# A nanobody against a Bacillota anti-sigma factor antagonist

How do you hold on to a surface where opposite charges sit side by side? This site on an anti-sigma factor antagonist from Bacillota pairs a helix rich in lysine, arginine and glutamate with a strand bearing exposed isoleucines. A binder has to cover the greasy parts while accommodating charges that would otherwise be comfortable in water.

Here is the target: MENKIEIIDEKEVVISPVGNIDFSNSQVLKKELLRFLEKGYQKFIIDFSEVESIDSSGLGKILLFHKRIKEKKGKLIIKNVKSNYIKNMFELIHLNKVIEIETELN

And here is our starting nanobody: QVQLVESGGGLVQSGDSLRLSCTASGRIFSGYDMGWYRQAPGKRRELVADIARNGEAYYADSVKGRFTISRDNTKDTVYLQMNSLKPEDTAVYYCNAWNEPLPRNYWGKGTQVTVSS

In silico complex, binder last:
């Protein structure tokens, strides 16, 4: 259950990272996702359901990717955040004002 | 215009190896990024591996260490060497080609890989 990249209808990319998002793995993933953006994909979903932690480098890569997506009039959505650590950090920095976050309700 | 023809699929046992080939026609192959995707019934098409025109490769985590992508620009062919195959690798495998200057994706018709346990 490692990082997985799926495509839907040649328009949407779903990225499903697993575990910790850090400098090393986020750099490689960002590079590959930018190639999908250049191929013309405009909707990107990062599924956080299996993500346990993210450091400042990983968050920076997501923000840079979001900026590049917006420049091409695309959309980035974060969904299925399960980790309370990540939920609290995203709330503290007000990430939802920058990137759309779909949160499951209880 | 590029046409892609996959070959090398088949039915194998868990632990076996297969080598997929994808031959491109119609244009200079060396200018394209090439890749392999797979799709099982009822699932989304997922990236398996791709290789840039400069030879840099990317692998899905589920296949790292088992699969190797390579290209031979003299034969206009991209290969996927699949070792230690698992039932979870069962899918139709598609070849993909893309050229950066134009947003064109070319797809092959696919080749079936079936791995019995």
């Amino acid at each position: 259950m490692e990082n997985k990249i799926e495509i839907i209808d040649e328009k949407e990319v779903v990225i499903s990272p697993v575990g910790n998002i850090d400098f090393s793995n986020s750099q490689v993933l960002k590079k590959e996702l930018l190639r999908f953006l250049e191929k013309g994909y405009q909707k990107f979903i990062i599924d956080f359901s299996e993500v346990e932690s993210i450091d400042s480098s990983g968050l920076g890569k997501i923000l840079l990717f979001h900026k590049r997506i917006k420049e091409k009039k695309g959309k980035l959505i974060i969904k299925n955040v399960k980790s309370n650590y990540i939920k609290n950090m995203f709330e503290l920095i007000h990430l939802n004002k920058v990137i759309e976050i779909e949160t499951e309700l209880n | 215009q590029v046409q892609l023809v996959e070959s090398g699929g088949g039915l194998v046992q868990s632990g076996d190896s297969l080598r997929l080939s994808c031959t491109a026609s119609g244009r200079i192959f060396s200018g394209y990024d090439m890749g392999w995707y797979r799709q099982a019934p009822g699932k989304r098409r997922e990236l398996v591996a791709d290789i840039a025109r400069n030879g840099e490769a990317y692998y899905a985590d589920s296949v790292k260490g088992r699969f190797t992508i390579s290209r031979d620009n003299t034969k206009d062919t991209v290969y996927l060497q699949m070792n230690s195959l698992k039932p979870e690798d069962t899918a139709v495998y598609y070849c993909n080609a893309w050229n950066e200057p134009l947003p064109r994706n070319y797809w092959g018709k696919g080749t079936q890989v079936t791995v019995s346990s």

Residues are numbered sequentially along each chain, without an antibody numbering scheme. Nothing here is measured in a laboratory; every structure and outcome is computed.

At the outset, the nanobody's framework residues Arg45 and Leu47 make backbone hydrogen bonds with the target's Ile7 and Ile5, while its CDR loops face the helix. We compare each mutant with the best design so far.

## 1. p.Tyr58Val

With p.Tyr58Val, affinity will probably fall sharply. The binder's Tyr58, in CDR2, packs against the target's Ile5, Val28 and Glu32, but the mutant has no reliable bound pose. Perhaps a short, beta-branched side chain fits this spot poorly.

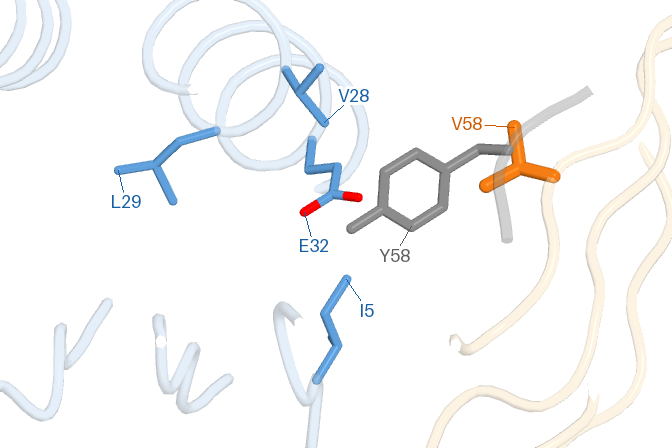
Here is p.Tyr58Val near the target's Ile5, Val28 and Glu32, with the old side chain gray, the new one orange and target residues blue. Here and below, any dashes link polar atoms that lie close in one sampled model; the text follows the consensus of the predictions, so the two can differ.

## 2. p.Glu56Trp

The predicted grip of p.Glu56Trp loosens. This CDR2 glutamate forms a salt bridge with the target's Lys31, whereas tryptophan rests against Lys31 and Arg35. The binder's Trp107 also loses its hydrogen bond to the target's Glu10. Added packing apparently cannot repay the lost polar interactions.

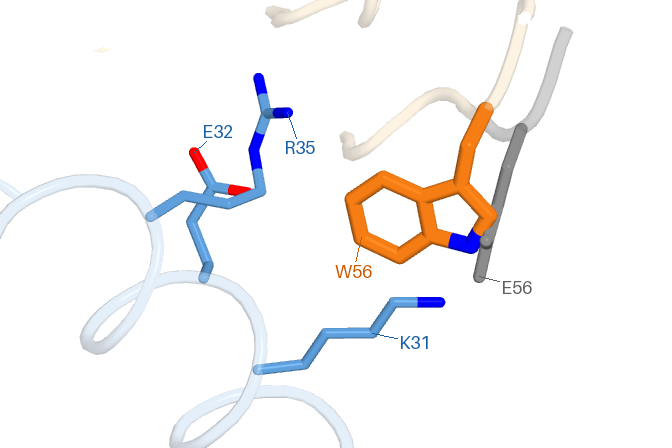
We see p.Glu56Trp beside the target's Lys31, Glu32 and Arg35.

## 3. p.Asp50Asn + p.Tyr58Arg

In this double mutant, predicted recognition is far poorer. The binder's Asp50, in CDR2, normally pairs with the target's Arg35, despite lying near the like-charged Glu32. We remove that charge and replace the Tyr58 ring together, and no convincing complex emerges. This mutant alone cannot divide the blame.

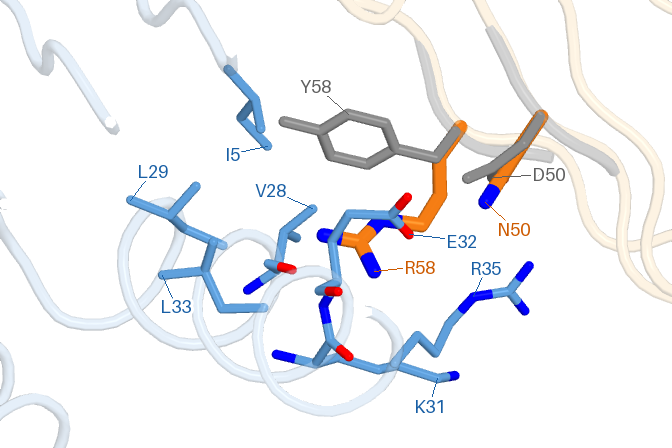
Overlaid on the earlier pose, p.Asp50Asn + p.Tyr58Arg appears with the target's Ile5, Glu32 and Arg35.

## 4. p.Tyr58Arg

Alone, p.Tyr58Arg shows much poorer predicted binding, again without a trustworthy pose. Arginine might seem a natural partner for the target's Glu32. But it also puts a charge where tyrosine covers the target's Ile5 and Val28, not far from Arg35, which may be the greater cost.

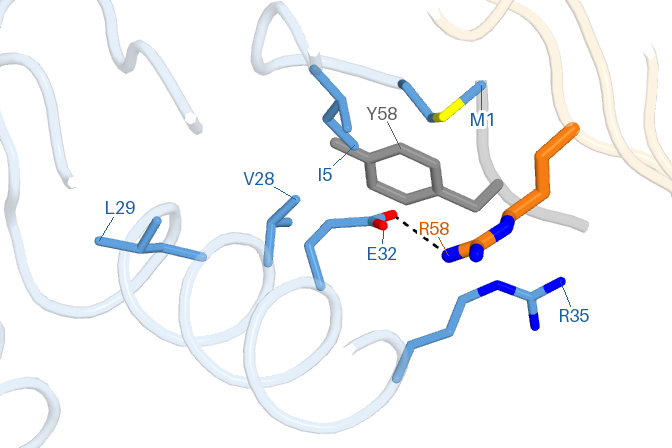
This is p.Tyr58Arg among the target's Ile5, Val28, Glu32 and Arg35.

## 5. p.Asp50Asn + p.Ala52Pro

With these two mutations, affinity will probably drop steeply. The binder's Ala52, also in CDR2, only grazes the target's Arg35, while Asp50 makes a salt bridge to it. Proline could distort the loop, and asparagine lacks the charge, but with no dependable pose we cannot separate them.

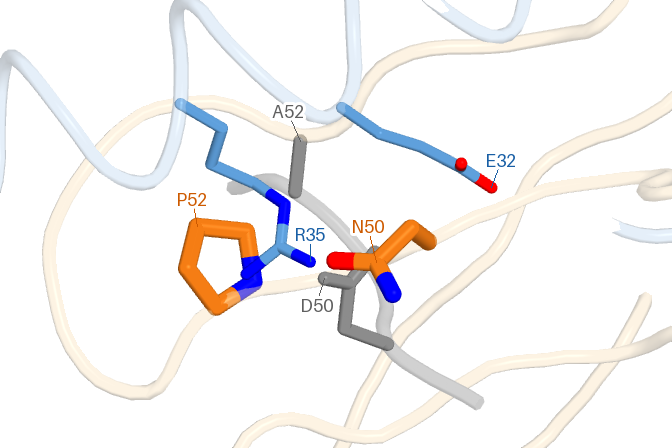
The pair p.Asp50Asn + p.Ala52Pro is drawn with the target's Glu32 and Arg35.

## 6. p.Trp98Phe

The modelled grip of p.Trp98Phe neither tightens nor loosens appreciably. At this CDR3 position, both rings lie against the target's Glu38 and Lys39, so the smaller aromatic seems sufficient. We keep tryptophan.

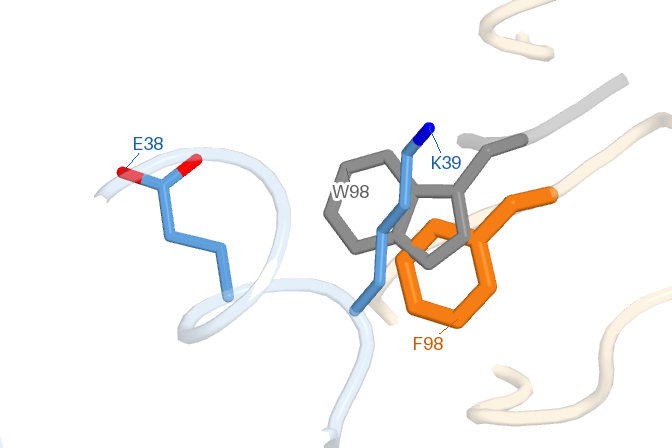
Here p.Trp98Phe sits beside the target's Glu38 and Lys39.

## 7. p.Asp50Asn

With p.Asp50Asn alone, predicted recognition is far poorer, and no credible pose remains. Asparagine keeps roughly the same shape without the charge. We can infer that pairing with the target's Arg35 matters more than relieving any repulsion from its Glu32.

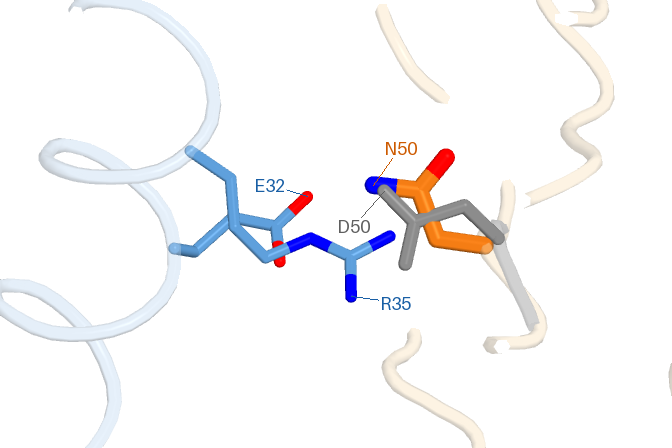
Placed on the earlier pose, p.Asp50Asn is shown with the target's Glu32 and Arg35.

## 8. p.Asp50Pro

The p.Asp50Pro mutant shows much poorer computed binding and finds no settled pose. Proline cannot make the salt bridge to the target's Arg35 either, and it may also strain the binder's backbone.

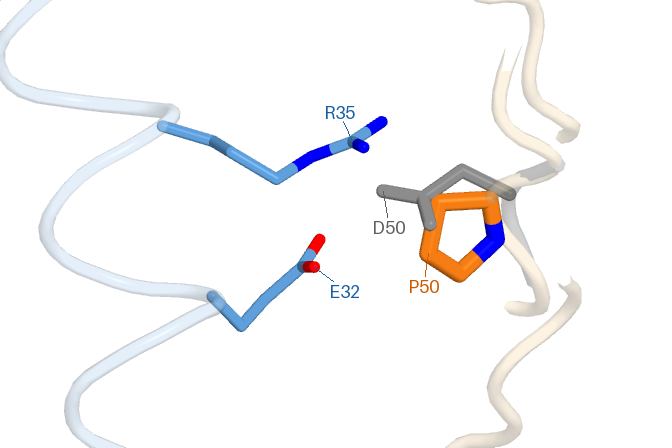
We view p.Asp50Pro on the earlier pose, near the target's Glu32 and Arg35.

## 9. p.Asp50Ser + p.Tyr58Trp

Given this pair, affinity will probably decrease greatly. Serine gives up the charge facing the target's Arg35, while tryptophan enlarges the ring facing its Ile5. No reliable complex forms. The lost charge could account for that, so we learn little about tryptophan.

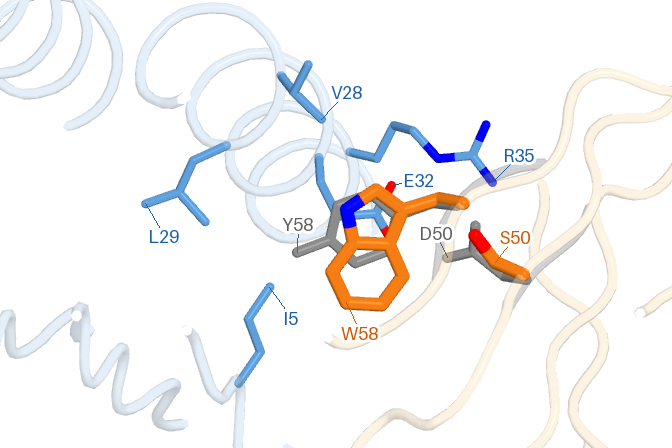
Superimposed on the earlier pose, p.Asp50Ser + p.Tyr58Trp appears with the target's Ile5, Glu32 and Arg35.

## 10. p.Asp33Gly + p.Tyr58Trp

The predicted grip of this mutant tightens. In CDR1, Asp33 surrenders its salt bridge to the target's Arg35, and glycine makes no consistent contact. The binder's Trp58 keeps the target's Ile5 but trades Val28 and Glu32 for Arg35.

Elsewhere, the binder's Asp50 no longer sits close to the target's Glu32, and its Pro103 meets the target's Gly40, while Leu47 and Trp98 shed some packing. The interface may have resettled more comfortably, though neither mutation can claim the credit alone. We carry both forward.

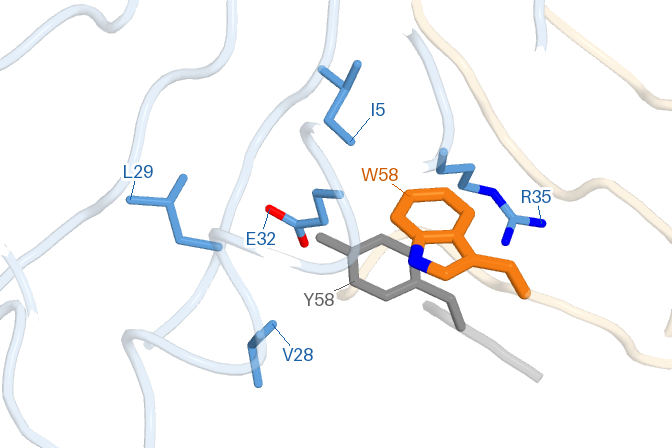
The p.Tyr58Trp mutation is shown with the target's Ile5, Val28, Glu32 and Arg35.

## 11. p.Trp98Gln

In p.Trp98Gln, predicted recognition is far poorer than in the best design so far. The binder's Trp98 now leans on the target's Lys39, and glutamine leaves no convincing pose. Since phenylalanine served earlier, the lysine's hydrocarbon stem probably favors a broad, nonpolar face.

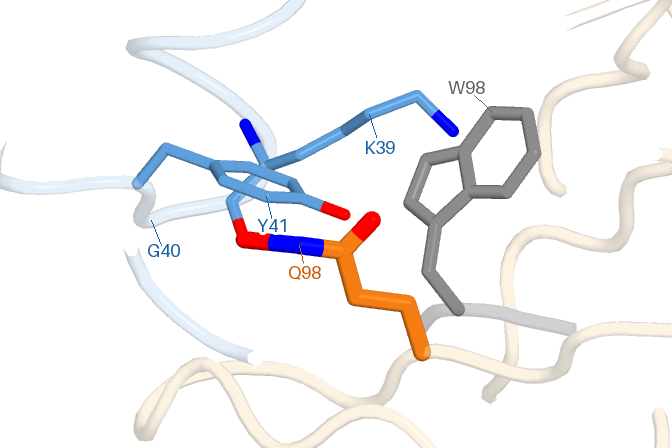
Here is p.Trp98Gln with the target's Lys39, Gly40 and Tyr41.

## 12. p.Asp50Tyr + p.Trp98Gln

This combination shows much poorer predicted binding, with no dependable pose. The binder's Asp50 now bridges both Arg35 and Lys39 of the target, which tyrosine cannot do. But Gln98 is already damaging alone, so we can say only that tyrosine does not rescue it.

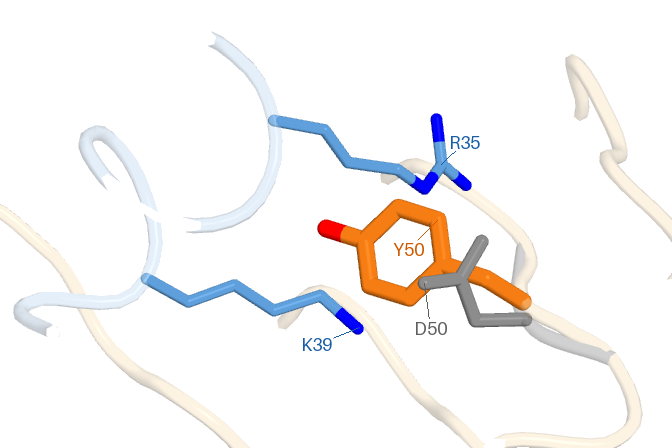
Laid onto the earlier pose, p.Asp50Tyr appears with the target's Arg35 and Lys39.

## 13. p.Pro103Asn

With p.Pro103Asn, affinity will probably decrease. This CDR3 proline nestles against the target's Lys39 and Gly40, whereas asparagine makes no lasting contact. The binder's Asn105 also loses its hydrogen bond to the Lys39 backbone, although its Trp107 gains packing on the target's Glu10. Proline plausibly both supplies contact and holds the loop in shape.

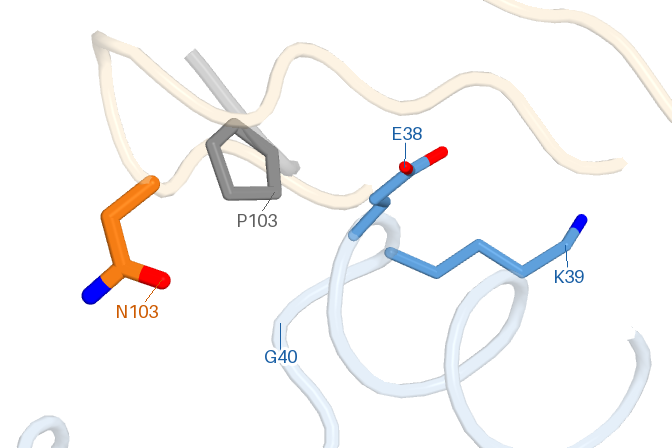
We see p.Pro103Asn near the target's Glu38, Lys39 and Gly40.

## 14. p.Trp58Asn

The modelled grip of p.Trp58Asn tightens. Asparagine lets go of the target's Ile5 but stays against Arg35, so a ring is not required in this background. The binder's Arg45 and Trp107 gain a salt bridge and packing, respectively, with the target's Glu10, and its Asn105 reaches the target's Tyr41. Meanwhile, Arg45 loses packing on the target's Ile7, and the binder's Asp61 loses a hydrogen bond to the target's Asn3. These trades offer no clear explanation, but we carry Asn58 forward.

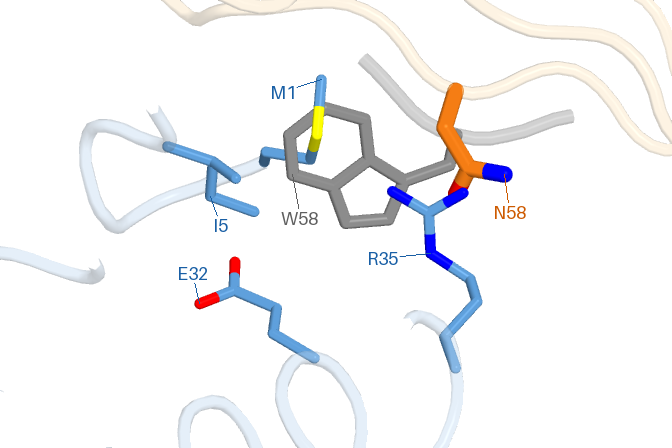
This is p.Trp58Asn among the target's Ile5, Glu32 and Arg35.

## 15. p.Asn58Met

In p.Asn58Met, predicted recognition improves again. Methionine extends the contact from the target's Arg35 to Lys31 and Glu32; its flexible, uncharged chain probably suits their hydrocarbon stems. The binder's Tyr37, Arg45 and Asp50 gain packing on the target's Phe36, Ile7 and Arg35, respectively, while the recent contacts with Glu10 and Tyr41 disappear. We keep Met58.

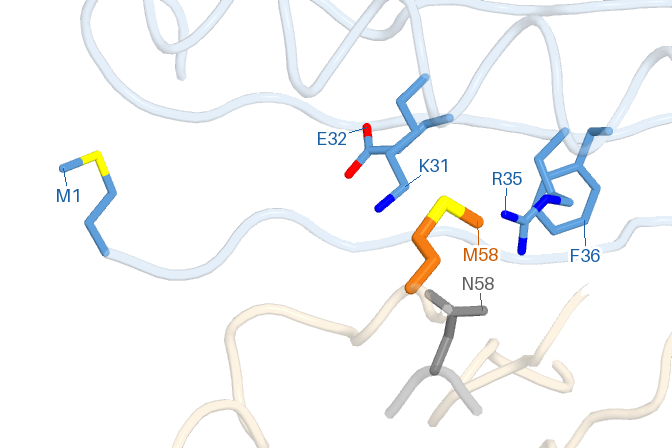
Here p.Asn58Met is drawn with the target's Lys31, Glu32, Arg35 and Phe36.

## 16. p.Asp50Glu + p.Glu100Lys

This mutant shows much poorer predicted binding, although its charges look well matched. The binder's Glu50 retains salt bridges to the target's Arg35 and Lys39, and Lys100, in CDR3, turns a like-charge encounter with the target's Glu38 into another salt bridge.

However, position 50 stops packing on Arg35. The binder's Glu56 also loses its packing on the target's Lys31, plus its salt bridge and backbone hydrogen bond with Arg35. The longer acid may disturb this network, but neither mutation is tested alone.

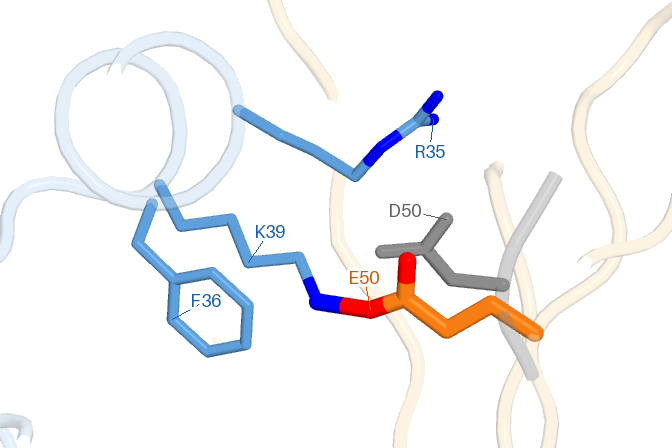
The p.Asp50Glu mutation appears with the target's Arg35, Phe36 and Lys39.

## 17. p.Glu100Leu

With p.Glu100Leu, affinity will probably stay about the same. Leucine replaces the like-charge encounter with packing against the target's Glu38, to which the binder's Trp98 gains a hydrogen bond. Perhaps water already softens that repulsion. We retain Glu100.

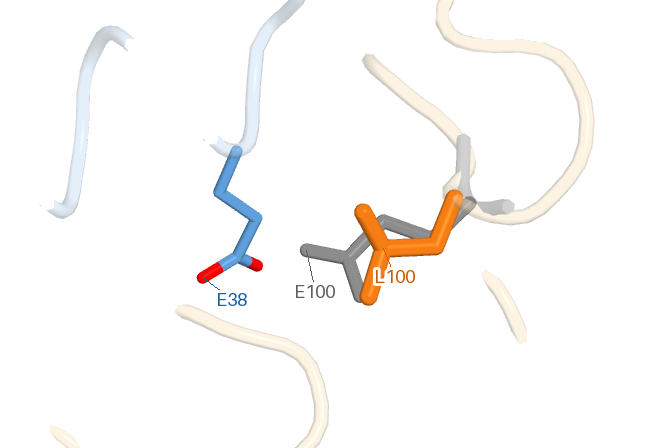
We see p.Glu100Leu beside the target's Glu38.

## What this target wants

The best design overall is mutant 15, which differs from the start by p.Asp33Gly + p.Tyr58Met. Its predicted binding is far better, and its interface is modelled with confidence.

Here is its sequence: QVQLVESGGGLVQSGDSLRLSCTASGRIFSGYGMGWYRQAPGKRRELVADIARNGEAMYADSVKGRFTISRDNTKDTVYLQMNSLKPEDTAVYYCNAWNEPLPRNYWGKGTQVTVSS

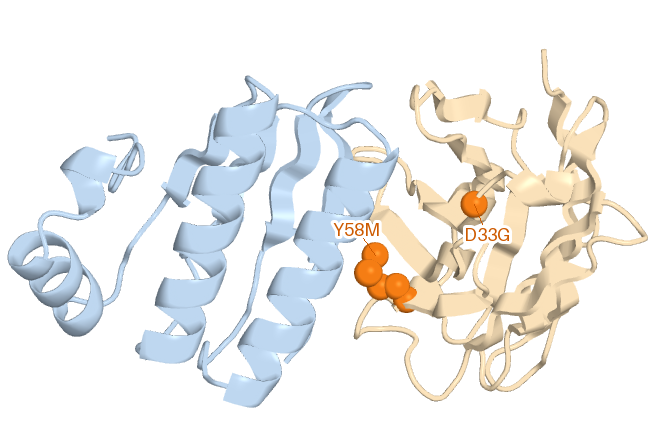
The whole complex shows the target in pale blue and the binder in pale orange, with side chains that differ from the start as orange spheres.

The predictions favor acids facing the helix's positive charges: the binder's Asp50 for the target's Arg35 and Lys39, and its Glu56 for Lys31 and Arg35. Yet not every salt bridge is needed, since the one from the binder's Asp33 can go, at least alongside a change at 58.

They also favor nonpolar cover for those long target side chains: methionine at binder position 58, an aromatic ring at 98, and proline at 103. Beneath this, the framework's Arg45 and Leu47 pair with the target's strand, and Tyr37 covers its Ile7 and Phe36, although these positions go untested.

The predictions argue against removing the charge at binder position 50, swapping the acid at 56 for tryptophan, or putting polar amides at 98 or 103. Valine and arginine at 58 fare badly in the starting background. And they caution against adding a salt bridge at the rim if the network around the target's Arg35 suffers in the same design.